Biochemist: The target is the photosystem II reaction center Psb28 protein from Synechococcus sp.

Target sequence: MSKAAIQFFRGVNEPVVPDIRLTRSRDGRTGQATFRFEQPAAIAPETMGDITGMWMVDEEGEMVTREVNGKFVNGTASALEAVYSWKSEQDFERFMRFAQRYADANGLGYSQSQDSDQTEGADNQQA

Starting minibinder sequence: MSLNEKYYLIEGFYWFLKDDELIEIPILDKILKNKKEVEEAKKEFEKKMKKVVKENPNRTLTFLANVEEVVGGKPRLVSYISVIPKKKKQ

Structural biologist: Every structure here, and every gain, loss or neutral effect, is computed rather than measured.

Biochemist: Which direction does affinity move with the binder mutations E24I/N66H?

Structural biologist: Sharply downward, in the prediction. Binder E24 starts in a salt bridge with target R24, which binder N66 only grazes. Isoleucine cannot pair with that charge, but the mutant has no reliable modelled placement, and neither mutation can be blamed alone. The starting design remains our baseline.

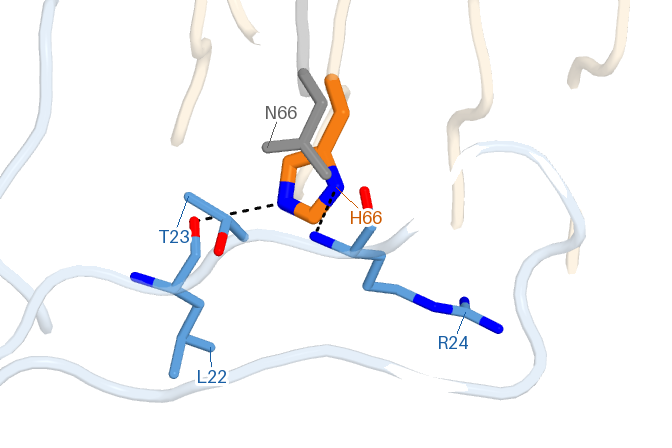
Binder N66H near target L22, T23 and R24, with the old side chain gray, the new one orange and target residues blue. The close-ups each come from a single predicted structure, whose polar contacts are dashed; some don't hold up in repeat predictions, and the text doesn't count them.

Biochemist: Can you tell me whether K50R/I81Q/S82L improves or worsens binding?

Structural biologist: Neither; the prediction looks neutral. Binder position 81 trades packing against target T119 for contact with target S113, including a hydrogen bond to its backbone. Binder L82 rests against target L22, which serine only brushed, while position 50 has no lasting contact either way. We keep the baseline.

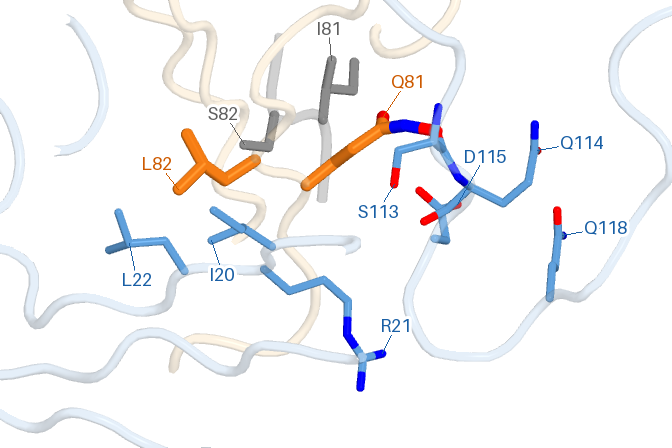
Binder S82L and I81Q with target residues including L22 and S113.

Biochemist: Would K42T/T60Q/L77Q count as affinity-maturing?

Structural biologist: No, predicted affinity stays flat. Binder loop position 60 gives up target Q100 and a hydrogen bond to D104, lying against target A103 and L108 instead. Binder Q77 meets target T23 as leucine did, and binder T42 skims target Q114. The exchanges may cancel, and none is kept.

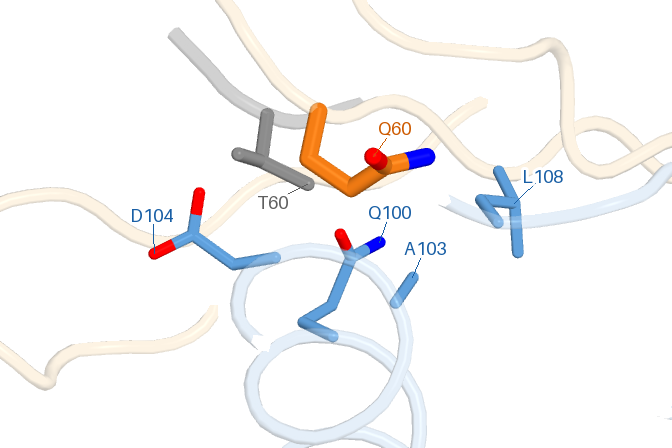
Binder T60Q beside target Q100, A103, D104 and L108.

Biochemist: How does K18E/N34T/K50L alter the interaction?

Structural biologist: It leaves the predicted strength about the same. None of these binder positions engages the target consistently, before or after. The binder shifts, its E68 pairing with target R26 and its P85 leaving target Y110, but the baseline stands.

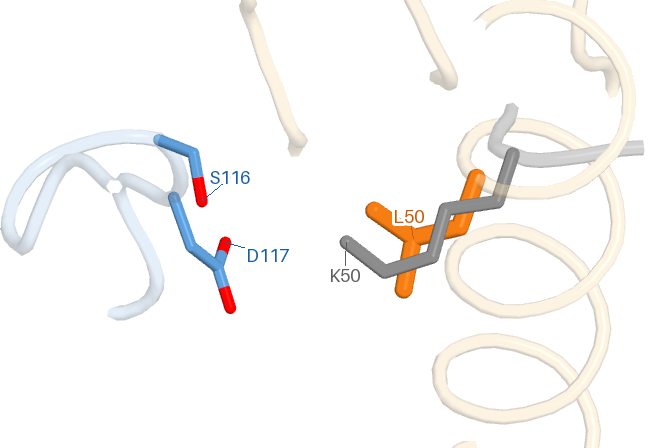
Binder K50L near target S116 and D117.

Biochemist: Can I order E24W/T62L without worrying about losing binding?

Structural biologist: No, binding is expected to drop. Tryptophan removes the charge that pairs with target R24. Binder T62, on the third strand, touches target M96 and hydrogen-bonds to target Q100, and leucine lacks its hydroxyl. Without a dependable model of the complex the cause stays open, and both mutations are dropped.

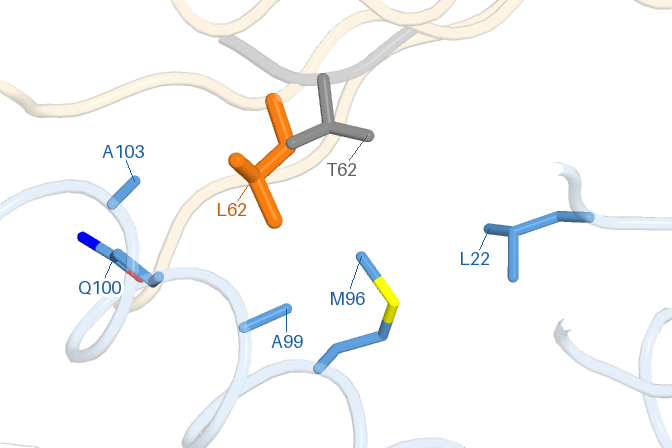
Binder T62L among target L22, M96, A99, Q100 and A103.

Biochemist: Which way does affinity go with W15M/Y80R/K86M?

Structural biologist: Far downward, as computed. In the baseline, binder W15 lies against target R24, F92 and M96, binder Y80 meets target E120, and binder K86 brushes target L108 and G109. Two aromatic rings go at once, but the mutant cannot be placed reliably enough to say what matters. Nothing carries forward.

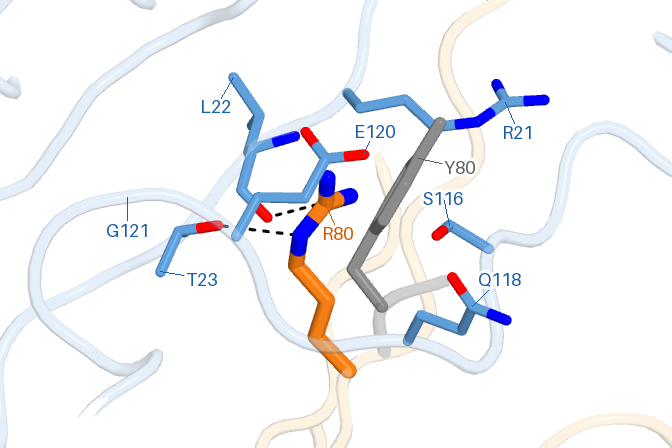
Binder Y80R with target residues including T23 and E120.

Biochemist: Does K42I/K87Y improve or worsen binding?

Structural biologist: It improves predicted binding. In the binder's last loop, K87 has no regular partner, whereas Y87 lightly touches target G107, L108 and G109. Binder position 42 makes no stable contact either way. The binder shifts and its E68 pairs with target R26, but that also happens in the neutral fourth step, so the contacts explain little. This becomes the baseline.

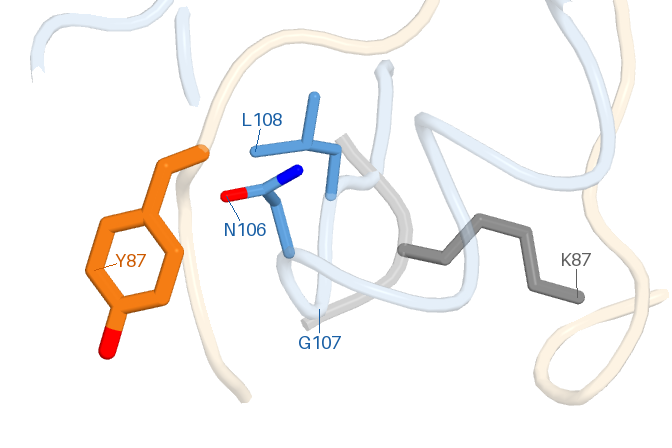
Binder K87Y near target N106, G107 and L108, with the old binder laid onto the new pose.

Biochemist: Would T60N/L61F/L64M mature affinity?

Structural biologist: No, it erodes modelled affinity. Binder N60 keeps the hydrogen bond to target D104 and adds one to the backbone of target L108. The backbone of binder F61 bonds to target Y110, and binder M64 extends leucine's contact with target L22 to T23 and R24. Binder W15 loses target R24, yet the contacts don't clearly explain the decline. The baseline holds.

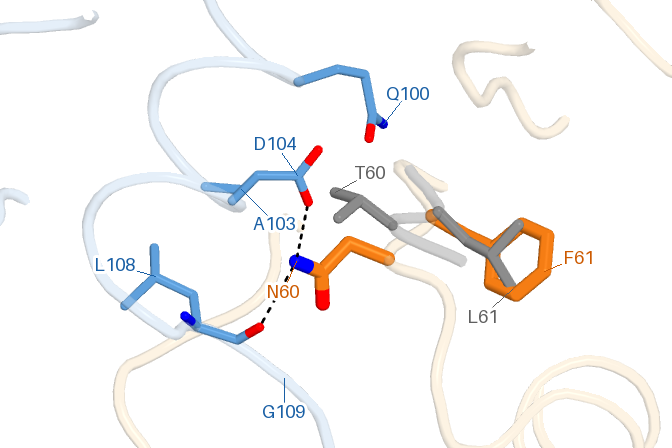
Binder T60N and L61F near target Q100, A103, D104, L108 and G109.

Biochemist: Tell me how N34T/T62I/N66D alters the interaction.

Structural biologist: The predicted interaction is enhanced. Binder I62 gives up threonine's hydrogen bond but nestles against target M96, A99 and Q100, a patch that plausibly suits a branched hydrophobe. Binder D66 loses asparagine's bond to the backbone of target R24 and only grazes that residue, though its charge is complementary. Binder position 34 remains unengaged. No mutation earns sole credit, and all three enter the baseline.

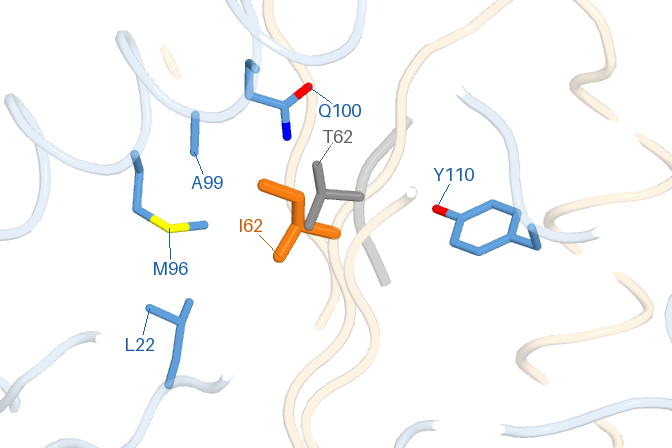
Binder T62I among target L22, M96, A99, Q100 and Y110.

Biochemist: Can I order I31T/K47E without fear of weaker binding?

Structural biologist: Yes, binding is predicted to hold steady. Neither binder position has a regular target partner, before or after. The binder shifts and its E24 loses the salt bridge to target R24, suggesting that pair is dispensable here. We stay with the baseline.

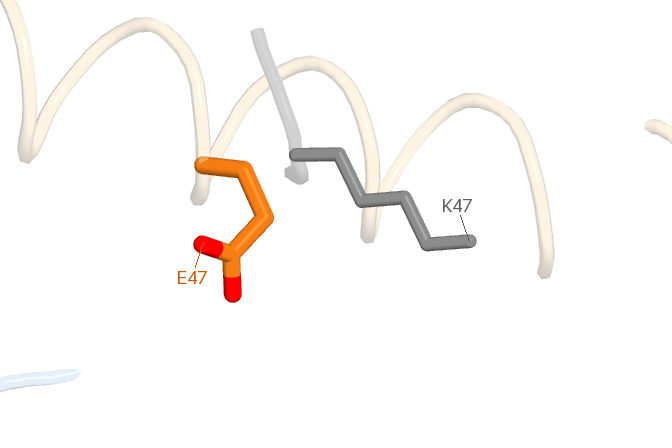
Binder K47E, with no target residue close enough to be drawn.

Biochemist: Where does affinity move with Y80R/I81Q/Y87H?

Structural biologist: Downward, by prediction. Binder R80 retains target T23 and adds L22, but binder Q81 loses isoleucine's packing against target A122. Binder H87 keeps the backbone bond to target G109 while exchanging target Y110 and S111 for Q112. Lost packing may outweigh the additions, and these mutations are set aside.

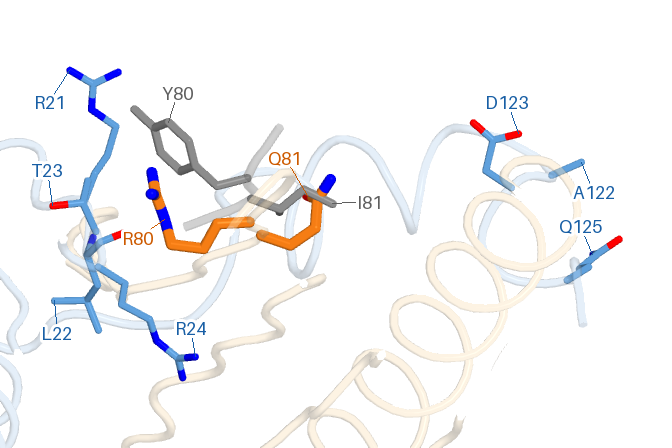
Binder Y80R and I81Q with target residues including L22, T23 and A122.

Biochemist: Is binding better or worse with W15F/S82F/Y87K?

Structural biologist: Worse, in the model. Binder F15 retains target F92 and M96 but not R24. Binder F82 contacts target I20 and L22 without serine's hydrogen bond. Binder K87 forms a salt bridge with target D104, abandoning tyrosine's hold on target G109, Y110 and S111. Any of these losses could contribute, and the baseline is unchanged.

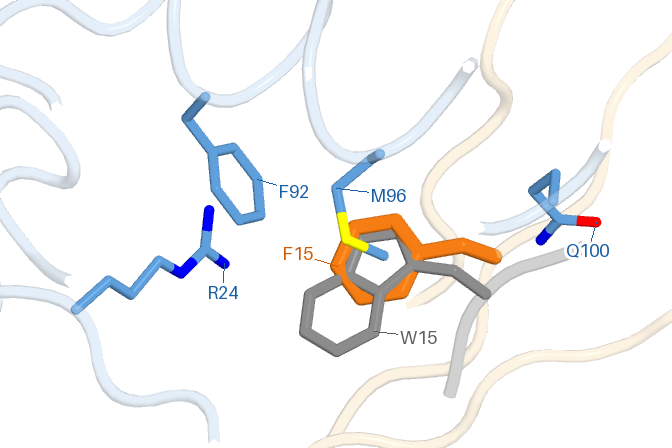
Binder W15F beside target R24, F92, M96 and Q100.

Biochemist: Is L22Y/K50T/K89Y an affinity-maturing change?

Structural biologist: No, it severely erodes predicted affinity. Binder Y22 adds target F92 to leucine's contacts with E93 and M96. Binder Y89 keeps its backbone bond to target G107 and gains a bond to Y110, while binder T50 loses only a glancing touch on target T119. These contacts don't explain such a fall, though the binder shifts and its I62 leaves target A99. We keep none of it.

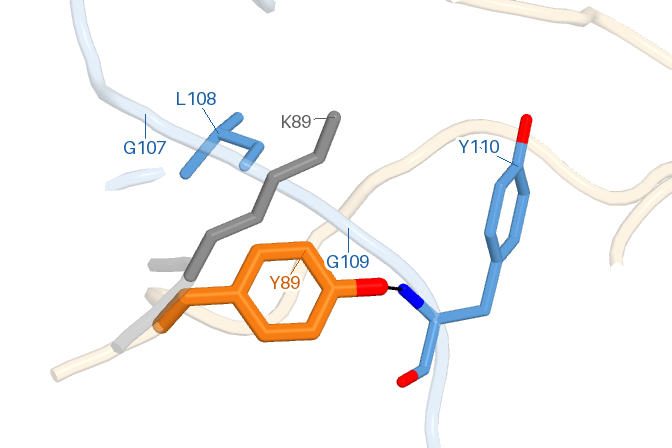
Binder K89Y near target G107, L108, G109 and Y110, with the old binder laid onto the new pose.

Biochemist: What does D20R/L22I/T60L do to the interaction?

Structural biologist: The computed interaction is greatly diminished. Binder D20 pairs with target R101, despite sitting near target E59, so arginine might be repelled by that former partner. Binder L22 normally rests on target E93 and M96, and binder T60 on target Q100, so packing could suffer too. No trustworthy arrangement emerges to settle it, and the baseline stays.

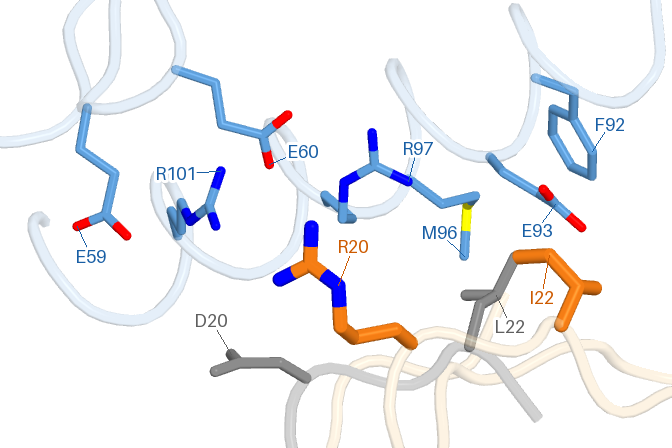
Binder L22I and D20R with target residues including E59, E93, M96 and R101.

Biochemist: Could I order K47E/K50Y and expect to keep binding?

Structural biologist: Yes, modelled binding holds level. On the binder's helix, position 47 still lacks a stable contact, while Y50 leans on target D115 where lysine skimmed target T119. The added packing brings no evident benefit, so neither mutation is adopted.

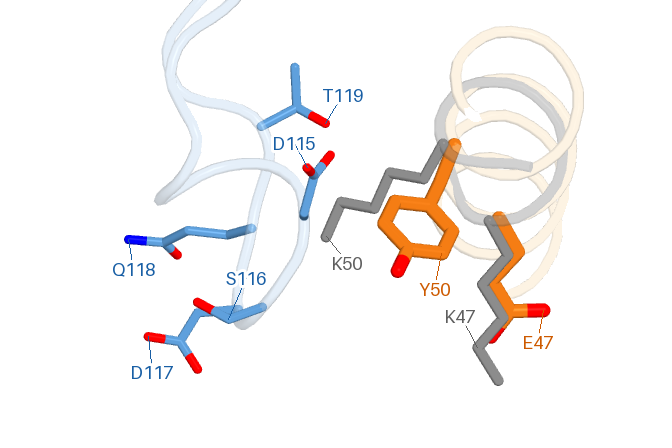
Binder K50Y and K47E near target D115 through T119.

Biochemist: Which direction does D20Y/Y80L/Y87N take affinity?

Structural biologist: Probably downward, though the prediction is uncertain. Binder Y20 replaces the salt bridge to target R101 with packing, and hydrogen-bonds to target E59. Binder L80 still meets target T23. Binder N87 loses target G109, Y110 and S111 and merely brushes L108, which may loosen that loop. We retain the baseline.

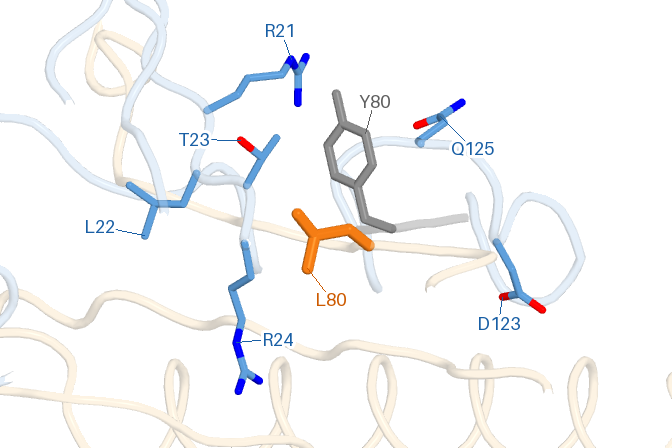
Binder Y80L with target residues including L22, T23 and R24.

Biochemist: Can you tell me whether W15S/K47E/K48L helps or hurts binding?

Structural biologist: It helps, according to the prediction. Binder S15, on the first strand, sheds tryptophan's packing against target R24, F92 and M96, but keeps its backbone bond to target Q100 and adds a side-chain bond there. Target R24 switches its salt bridge from binder E24 to D66, perhaps using the freed space. Binder positions 47 and 48 make no lasting contact before or after, but this step doesn't isolate serine's effect. All three join the baseline.

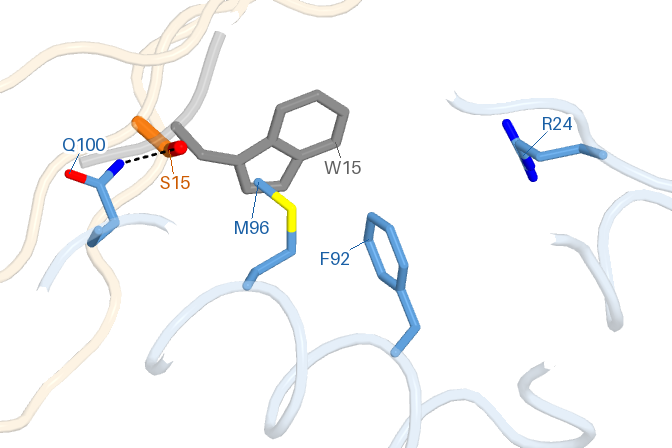
Binder W15S beside target R24, F92, M96 and Q100.

Biochemist: Would you consider L48K/I62T/Y87K affinity-maturing?

Structural biologist: No, predicted affinity falls steeply. These reversions remove binder I62, which sits against target M96, A99 and Q100, and binder Y87, which lies along target Y110, S111 and Q112. Binder L48 has no regular partner. Lost packing is a reasonable inference, but the mutant has no credible placement to check. The baseline stands.

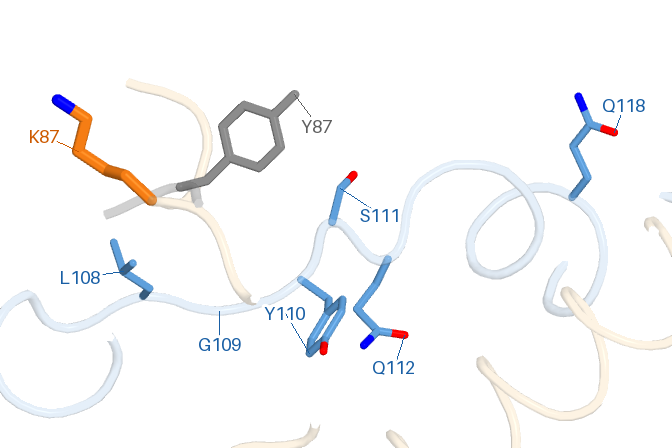
Binder Y87K near target L108 through Q112, and Q118.

Biochemist: Which design comes out best overall?

Structural biologist: The one carrying W15S/N34T/K42I/K47E/K48L/T62I/N66D/K87Y. It is predicted to be far better than the start, with a confidently modelled interface.

Final sequence: MSLNEKYYLIEGFYSFLKDDELIEIPILDKILKTKKEVEEAIKEFEELMKKVVKENPNRTLIFLADVEEVVGGKPRLVSYISVIPKYKKQ

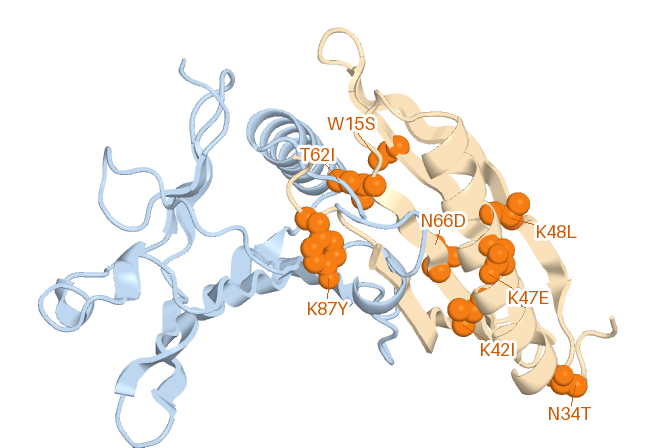
The whole final complex, with the target pale blue, the binder pale orange and side chains that differ from the start as orange spheres.

Biochemist: So what does this target want from a binder?

Structural biologist: The predictions favor hydrophobic packing on the target helix around M96 and A99, edged with polar partners. Binder I62, L22 and L17 supply the packing, while binder S15, T60 and D20 pair with target Q100, D104 and R101, respectively. Position 15 need not be bulky.

They also favor tyrosine at binder position 87, lying along target Y110 through Q112 while the surrounding binder loop makes backbone bonds to target G107 and G109. Along the target strand, binder Y80 packs across L22 through R24, small polar binder S82 hydrogen-bonds to the backbone, and acidic binder D66 meets target R24.

As for what to avoid, every step replacing binder Y87 or Y80 fares worse or probably worse. Steps that replace binder L22, put a hydrophobe at position 24 or reverse the charge at 20 also lose ground. Those mutations all come in combinations, so the individual preferences remain inferences. Extra contacts alone are a poor guide, since several designs gain them while predicted binding stays flat or falls.